# Minibinder substitutions against ClpS

The target is the bacterial ATP-dependent Clp protease adapter protein ClpS.

Target sequence: MSAQPWWRQYIGDVGEASRQSGDQVLERQEKKTKEPDQHQVVLLNDDYTTMEFVMDVLEHVFHKSPAEAYRIMLLVHTQGRGVCGVYTWEVAETKAAAVVAMAQQAGYPLRAVVEDV

Starting binder sequence: GPDFSALRRKLSTPEIREALRELERVLSDPSASEEEKRRAAERLAALLMEVLEKDPSPEARVMLRVVRRAAENPDEVGEYLAAVAVFLSLPQ

Modelled complex:
């Protein structure tokens, strides 16, 4: 019997595995123009934002399934941060801004940051 | 922030652990039928829902959202239940 549990394939690289579907189109031709770079959006833990709000953000801003949103929410709680997805710079900045705007309107201090991959 | 310790303890029953091991066994068996896999996944989901539906906490409510989607989406059940399995494997 294999030594690894079946569910390991879904969690071993959750931070890295969040680079997913929809953003894997390679458009580069090795130009030195404003070609899309790989940028990840990261949620940062805090003591005030509810789990339900984090789930709502992940499902509605980042289009995660409930299962994937739950995994990322657990990473935010347990590791202090969770990667929400990988995008071009402009899309990543737009999504991070949407998170902050939603959080401010709901009264939560939730932060999202954009990082190079 | 959230406190998952109480929920994890409620879900750490012999029955749930056995159902999780059975699902692992079936999914690791190349000769297992899709129906066997589905039955093992449905058994685990049913046991989880019995506990989660009685727990009013925000933690249980969020996990129940995931487990119900597993019951509604047999072709994707592995993804939904993997999230719960990770939760159950975290140290207390």
């Amino acid at each position: 019997m294999s030594a690894q549990p079946w569910w390991r394939q879904y969690i071993g690289d959750v931070g890295e595995a969040s680079r997913q579907s929809g953003d894997q189109v390679l458009e580069r031709q090795e130009k030195k123009t404003k070609e899309p770079d790989q940028h990840q959006v990261v949620l940062l833990n805090d003591d005030y934002t509810t789990m339900e709000f984090v789930m709502d953000v992940l499902e509605h801003v980042f289009h995660k399934s409930p299962a994937e949103a739950y995994r990322i929410m657990l990473l935010v709680h347990t590791q202090g941060r969770g990667v929400c997805g990988v995008y071009t710079w402009e899309v990543a900045e737009t999504k991070a801004a949407a998170v902050v705007a939603m959080a401010q309107q709901a009264g939560y201090p939730l932060r999202a940051v954009v990082e190079d991959v | 922030g959230p406190d998952f310790s109480a929920l994890r303890r409620k879900l750490s029953t012999p029955e749930i652990r056995e159902a999780l091991r059975e699902l692992e066994r079936v999914l690791s068996d190349p000769s297992a039928s899709e129906e066997e896999k589905r039955r093992a996944a449905e058994r685990l989901a049913a046991l989880l829902m019995e506990v989660l539906e009685k727990d009013p906490s925000p933690e249980a409510r969020v996990m129940l959202r995931v487990v119900r989607r597993a019951a509604e989406n047999p072709d994707e059940v592995g993804e939904y239940l993997a999230a719960v399995a990770v939760f159950l494997s975290l140290p207390q």

All structures and outcomes below are model predictions, and none has been verified by measurement.

## 1. Gly1Arg and Phe87Trp

Gly1Arg with Phe87Trp — predicted effect: strongly unfavorable for binding. In the starting binder, Gly1 grazes target Asp47, and Phe87 in helix 5 rests on target Leu74. The variant has no reliable binding pose. Both substitutions add bulk, so crowding is plausible, but neither can be singled out. The starting binder remains the working design.

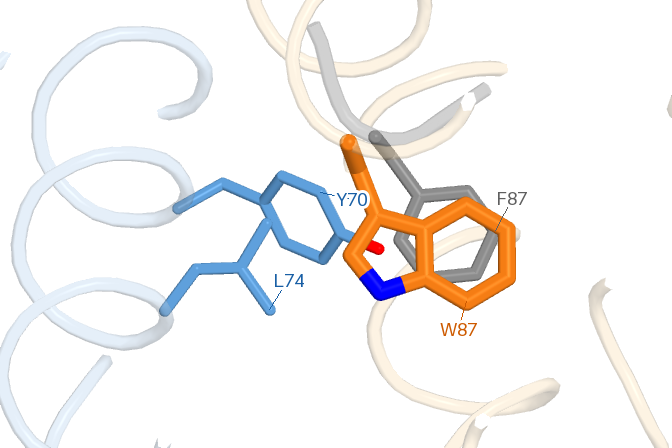
Phe87Trp beside target Tyr70 and Leu74, with the old side chain in gray, the new one in orange and target residues in blue. Throughout, dashed lines are the polar contacts of just the one model drawn; the text goes by what most predictions agree on, which may be fewer bonds.

## 2. Pro2Asn, Pro58Met and Ala82Leu

Here's what Pro2Asn, Pro58Met and Ala82Leu do to this binder: they lower its predicted affinity. In the working design, Pro2 meets target Met51 and His77, Pro58 brushes target Met51, and Ala82 nestles against target Trp6, Trp7 and Tyr10. The model cannot place the variant with confidence, so its contacts are unknown. The substitutions are dropped.

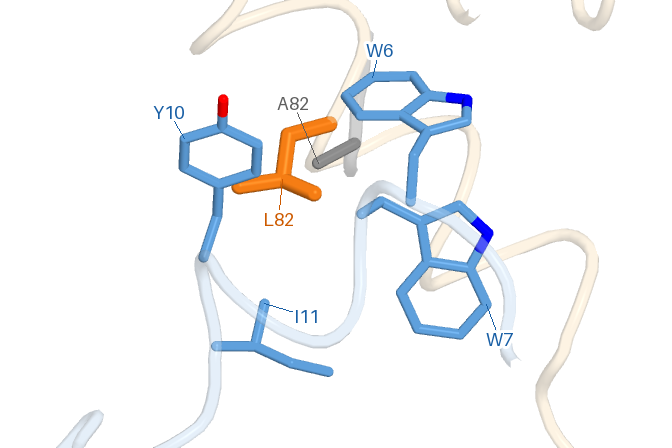
Ala82Leu among target Trp6, Trp7, Tyr10 and Ile11.

## 3. Ala82Leu

With Ala82Leu applied alone, binding to the target is predicted to be reduced. Again there is no dependable pose, so this helix 5 substitution is harmful without the proline changes. Alanine's methyl group fits against target Trp6, Trp7 and Tyr10, and those rings probably leave too little room for leucine. The working design keeps Ala82.

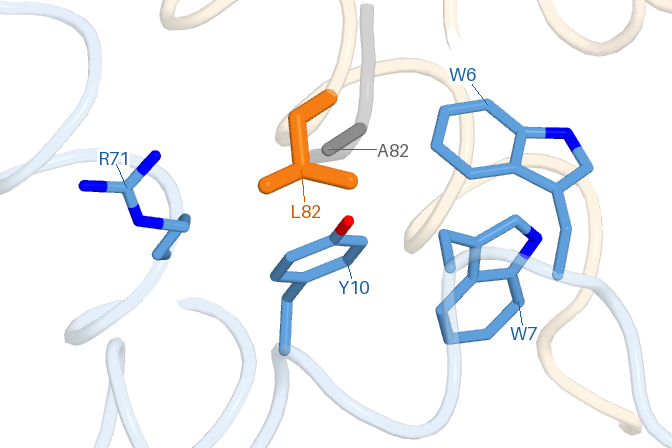
Ala82Leu with target Trp6, Trp7, Tyr10 and Arg71.

## 4. Met63Val, Val66Met and Ser89Tyr

What happens to computed binding with Met63Val, Val66Met and Ser89Tyr is that it goes down sharply. Binder Met63 and Val66, both in helix 4, lie against target Tyr70, while Ser89 meets target Trp7. Exchanging long and short side chains may spoil the fit around the tyrosine, but the variant's placement is too uncertain to tell. None is kept.

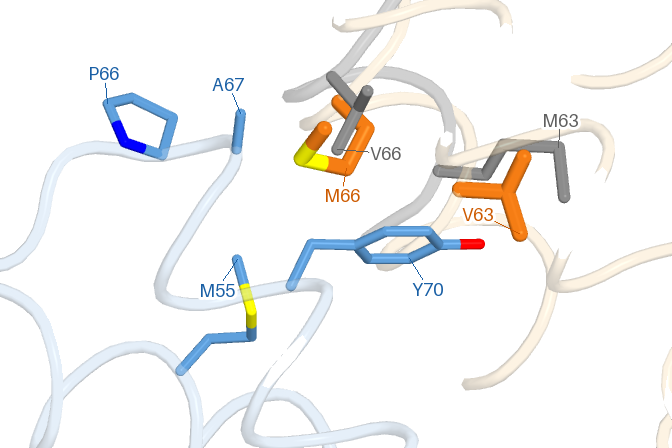
Val66Met and Met63Val near target Met55, Pro66, Ala67 and Tyr70.

## 5. Glu79Phe

Glu79Phe appears, in the model, to impair binding to the target. Binder Glu79 in helix 5 hydrogen-bonds to target Ser65 and touches target Ala67. Phenylalanine keeps the latter contact and reaches target Val14, but cannot form the hydrogen bond, and binder Ala82 loses target Tyr10. The added nonpolar contact seems a poor trade for a carboxylate here, and Glu79 stays.

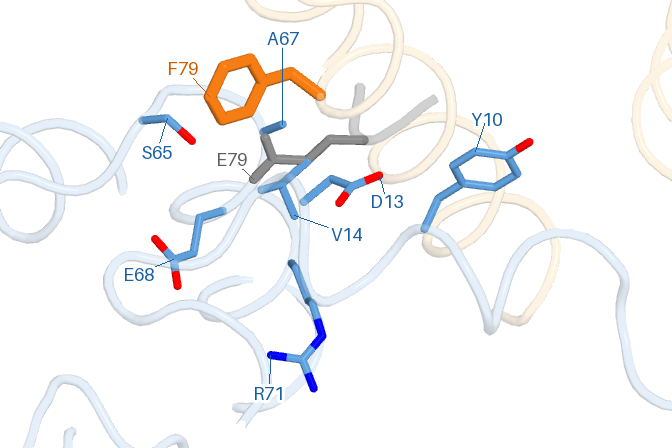
Glu79Phe with nearby target residues, including Tyr10, Val14, Ser65 and Ala67.

## 6. Leu27Phe and Arg61His

When Leu27Phe and Arg61His are modeled, the complex is greatly destabilized. Binder Leu27 in helix 2 leans on target Trp6, and Arg61 in helix 4 forms a salt bridge with target Glu52. No trustworthy pose emerges afterward. A short, mostly neutral histidine could lose the ion pair, or phenylalanine could crowd the tryptophan. Both substitutions are set aside.

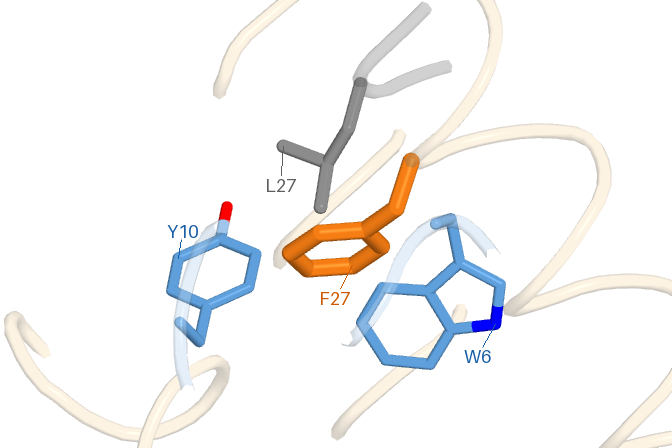
Leu27Phe next to target Trp6 and Tyr10.

## 7. Phe4His, Leu81Phe and Phe87Tyr

Phe4His, Leu81Phe and Phe87Tyr — expected effect: highly unfavorable for binding. Binder Phe4 covers target Met51, Met73, Leu74 and His77, Phe87 also meets target Leu74, and Leu81 skims target Trp6. Two substitutions bring polar groups to a largely hydrophobic surface, which may be costly, although the variant does not dock clearly enough to show this. The working design is unchanged.

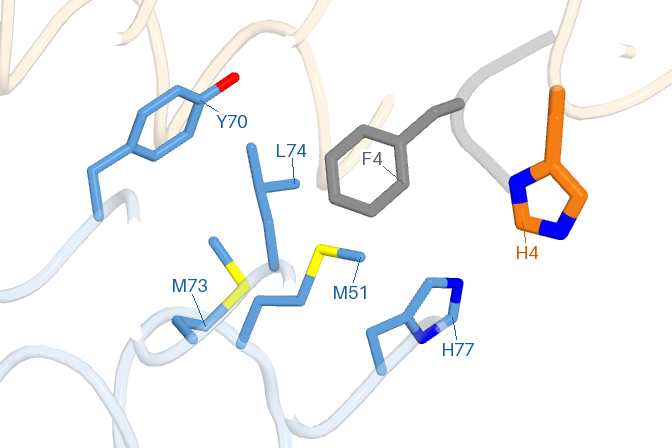
Phe4His facing target Met51, Tyr70, Met73, Leu74 and His77.

## 8. Leu27Ala, Glu59Ser and Glu79Ile

Together, Leu27Ala, Glu59Ser and Glu79Ile lower this binder's predicted affinity. Ala27 gives up target Trp6 and only grazes target Gln9, Ser59 scarcely reaches target Met51, and Ile79 holds target Ala67 without the hydrogen bond to Ser65. Binder Leu90 gains target Leu74, but Pro2 and Val86 lose target His77 and Ile11, respectively. The losses probably outweigh the gain, and nothing is carried forward.

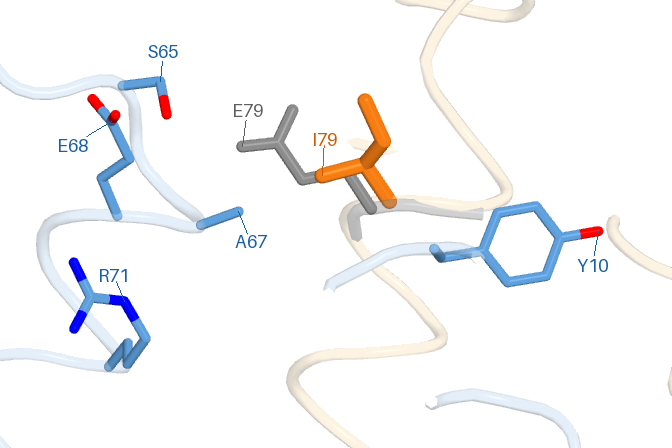
Glu79Ile with target Tyr10, Ser65, Ala67, Glu68 and Arg71.

## 9. Glu59Phe

With Glu59Phe applied, binding is expected to be greatly reduced. Binder Glu59 in helix 4 lies against target Met51, whereas the variant has no credible pose. Aromatic rings often pair well with methionine, but this site may need a slimmer, flexible side chain whose tip can turn toward water. Glu59 is retained.

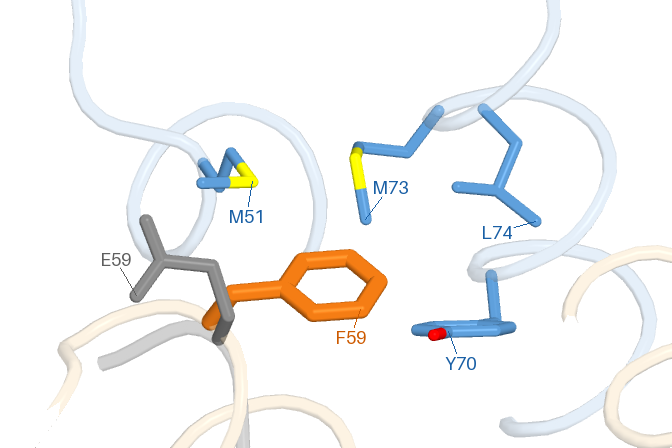
Glu59Phe near target Met51, Tyr70, Met73 and Leu74.

## 10. Val62Leu, Val77Ala and Ala82Val

With Val62Leu, Val77Ala and Ala82Val, predicted binding goes down steeply. Binder Val62 sits among target Met51, Glu52, Met55 and Tyr70, while Val77 makes no consistent target contact. The new contacts cannot be resolved. Enlarging binder Ala82 against the target's aromatic cluster is a plausible cause, given design 3, though the other substitutions may contribute. All are dropped.

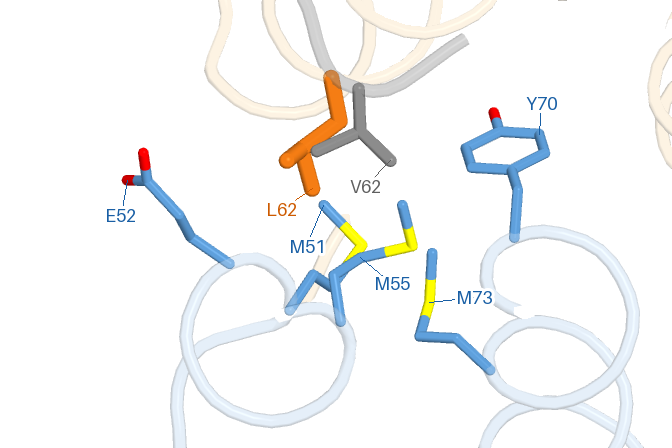
Val62Leu among target Met51, Glu52, Met55, Tyr70 and Met73.

## 11. Phe4Leu and Arg69Glu

Phe4Leu with Arg69Glu appears to improve predicted binding. In the binder's N-terminal loop, Leu4 keeps target Met51 and His77 but releases Met73 and Leu74. Glu69 in helix 4 rests on target Pro66, as arginine does. Binder Leu90 gains target Thr78, Arg65 loses its salt bridge to target Asp56, and Ala83 leaves target Ala67.

These contacts do not readily explain the gain or show which substitution supplies it. The variant becomes the working design.

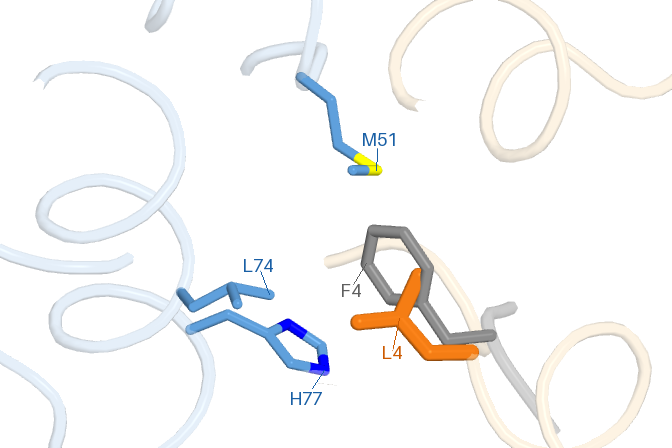
Phe4Leu with target Met51, Leu74 and His77, the old binder superimposed on the new pose.

## 12. Met63Phe

When Met63Phe is modeled, the complex is stabilized. Both side chains contact target Tyr70, but phenylalanine offers a flat, rigid surface that probably suits the tyrosine ring better. The binder shifts, bringing its Val86 onto target Arg71 and its Glu69 near the like-charged target Glu59. Despite that possible repulsion, Phe63 joins Leu4 and Glu69 in the working design.

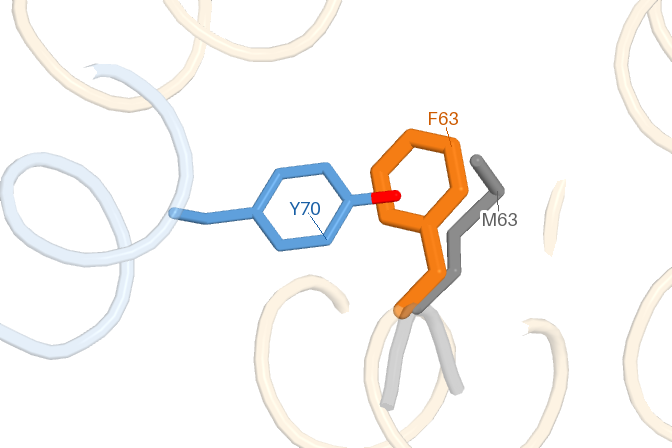
Met63Phe against target Tyr70.

## 13. Leu4Gln and Phe63Leu

Leu4Gln with Phe63Leu — computed effect: very unfavorable for binding. Polar Gln4 almost lets go of target Met51 and His77, while Leu63 still meets target Tyr70. As the binder moves, its Glu79 trades the hydrogen bond to target Ser65 for a salt bridge with Arg71. Binder Ala83 gains target Tyr70 and Arg71, and Val86 loses that arginine. Poorer loop packing and the missing ring may both matter, and neither substitution is kept.

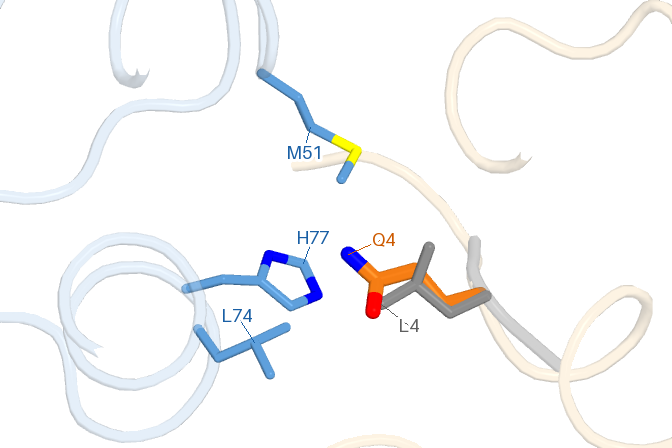
Leu4Gln with target Met51, Leu74 and His77, the old binder overlaid on the new pose.

## 14. Phe63Lys

Here's what Phe63Lys does to this binder: it greatly lowers the expected affinity. Phe63 lies against target Tyr70, and with lysine the model finds no convincing arrangement. Since methionine works here and phenylalanine does better, the likely problem is burying a charge at a hydrophobic contact. The working design keeps Phe63.

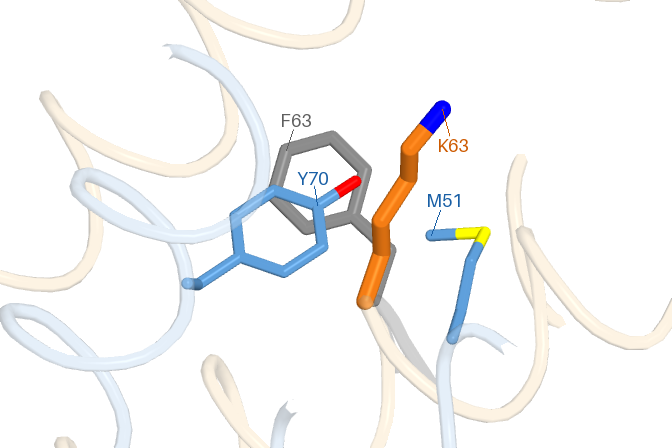
Phe63Lys near target Met51 and Tyr70, the variant superimposed on the earlier design's pose.

## 15. Phe87Trp

With Phe87Trp applied, modeled binding is much reduced. Binder Phe87 now touches target Tyr70 and Leu74, whereas tryptophan keeps only the leucine. The binder repositions, so that its Gly1 gains a backbone hydrogen bond with target Asp46 and its Glu79 loses the bond to target Ser65. The indole seems too large for this site, consistent with design 1. Phe87 stays.

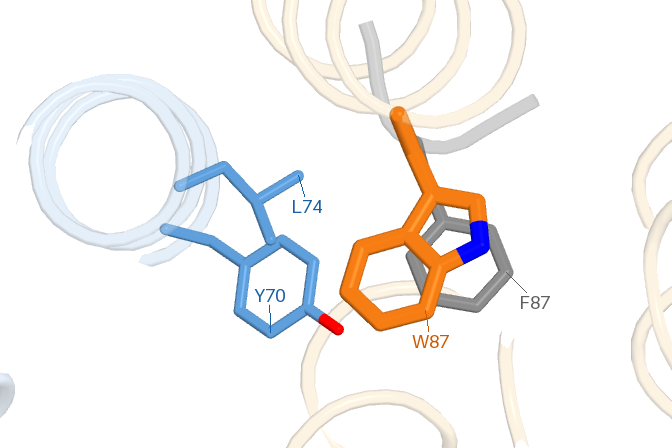
Phe87Trp alongside target Tyr70 and Leu74.

## 16. Arg61Pro, Tyr80Trp and Phe87Tyr

What happens to predicted binding with Arg61Pro, Tyr80Trp and Phe87Tyr is that it falls sharply. In the working design, Arg61 pairs with target Glu52, Tyr80 brushes target Ala67, and Phe87 meets target Tyr70 and Leu74. The variant cannot be positioned reliably. Proline removes the charge and may distort helix 4, while the enlarged aromatics may fit poorly. None is adopted.

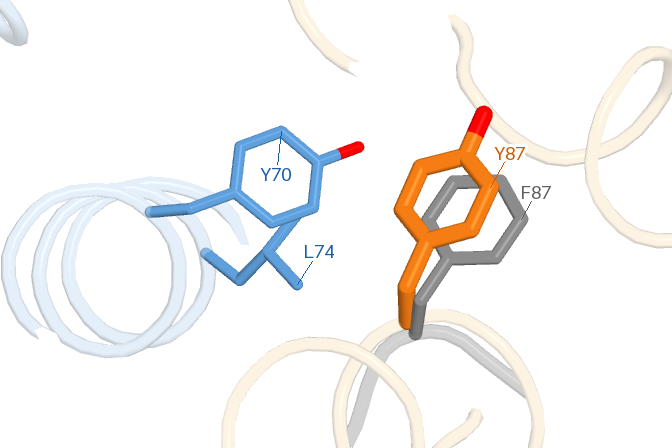
Phe87Tyr with target Tyr70 and Leu74, the variant overlaid on the earlier design's pose.

## 17. Gly1Ala, Val62Ile and Val66Ser

Gly1Ala, Val62Ile and Val66Ser appear to improve computed binding. Where Gly1 only grazes target Asp47 and His77, the Ala1 backbone hydrogen-bonds to target Asn45 and the backbone of Asp46. Ile62 keeps target Met55 and Tyr70 and exchanges Met51 for Glu52. The smaller Ser66 retains target Tyr70 but releases Pro66 and Ala67.

In the shifted pose, binder Pro2 moves from target Met51 to Thr50, and binder Leu23 and Glu24 meet target Trp6. Binder Glu69 moves away from target Glu59, while Glu79 loses its bond to target Ser65, which is evidently dispensable. New backbone bonds and eased repulsion may explain the gain, though no single substitution can be credited. All three enter the working design.

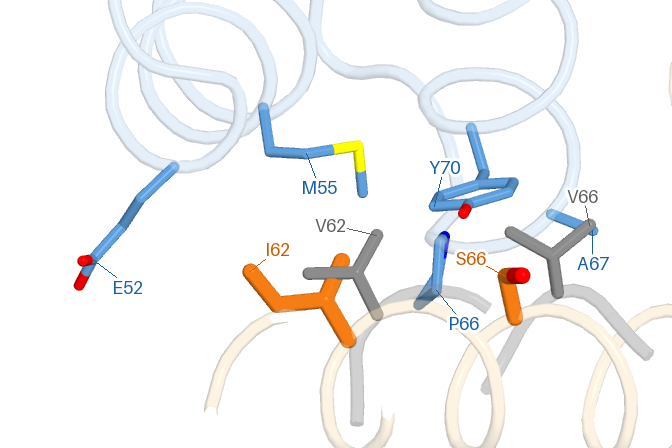
Val62Ile and Val66Ser with target Glu52, Met55, Pro66, Ala67 and Tyr70, the old binder superimposed on the new pose.

## 18. Tyr80Ile, Ala83Leu and Val86Ala

When Tyr80Ile, Ala83Leu and Val86Ala are modeled, the complex is severely destabilized. Along binder helix 5, Tyr80 contacts target Ala67 and Tyr70, Ala83 fits against target Arg71 and Leu74, and Val86 meets target Trp7, Ile11 and Thr78. The variant lacks a well-defined pose, perhaps because redistributing bulk spoils the shape of this face. The substitutions are discarded.

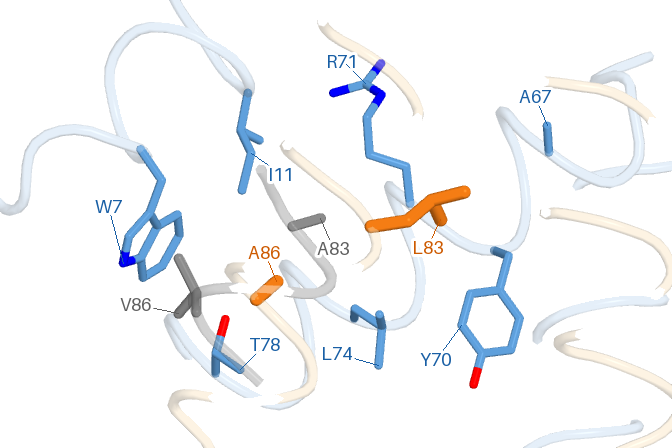
Ala83Leu and Val86Ala with target residues including Trp7, Ile11, Arg71, Leu74 and Thr78.

## The best design

Design 17 ranks highest and is predicted to bind far better than the starting binder. It carries Gly1Ala, Phe4Leu, Val62Ile, Met63Phe, Val66Ser and Arg69Glu.

Final sequence: APDLSALRRKLSTPEIREALRELERVLSDPSASEEEKRRAAERLAALLMEVLEKDPSPEARIFLRSVREAAENPDEVGEYLAAVAVFLSLPQ

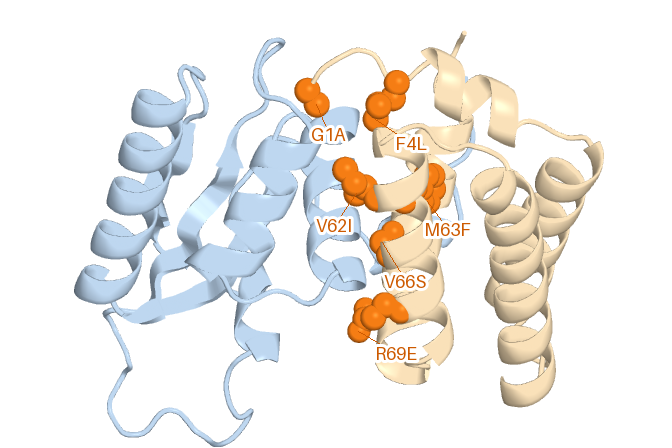
The whole final complex, with the target in pale blue, the binder in pale orange and side chains that differ from the start as orange spheres.

## What ClpS wants from a binder

The predictions favor close packing around target Tyr70. Phenylalanine at binder position 63 is the only improvement shown in isolation. It is flanked by a branched hydrophobic Ile62 and a small Ser66, while binder Arg65 supplies a positive charge for target Glu59.

On helix 5, they favor alanine at 82 against target Trp6, Trp7 and Tyr10, phenylalanine at 87 against target Leu74, and glutamate at 79, which pairs with target Arg71 in the best design. Binder Tyr80, Ala83 and Val86 complete this face, though they are tested only as a group. Binder Leu23, Glu24 and Leu27 cover target Trp6 from helix 2. At the N-terminus, the favored arrangement has backbone hydrogen bonds to target Asn45 and Asp46 and a nonpolar residue 4 against target His77.

The predictions argue against leucine at binder position 82, tryptophan at 87, lysine at 63, and phenylalanine at 59 or 79. Polar residues at 4, tyrosine at 87 and replacements for Arg61 also look unfavorable, but that evidence comes only from combined substitutions.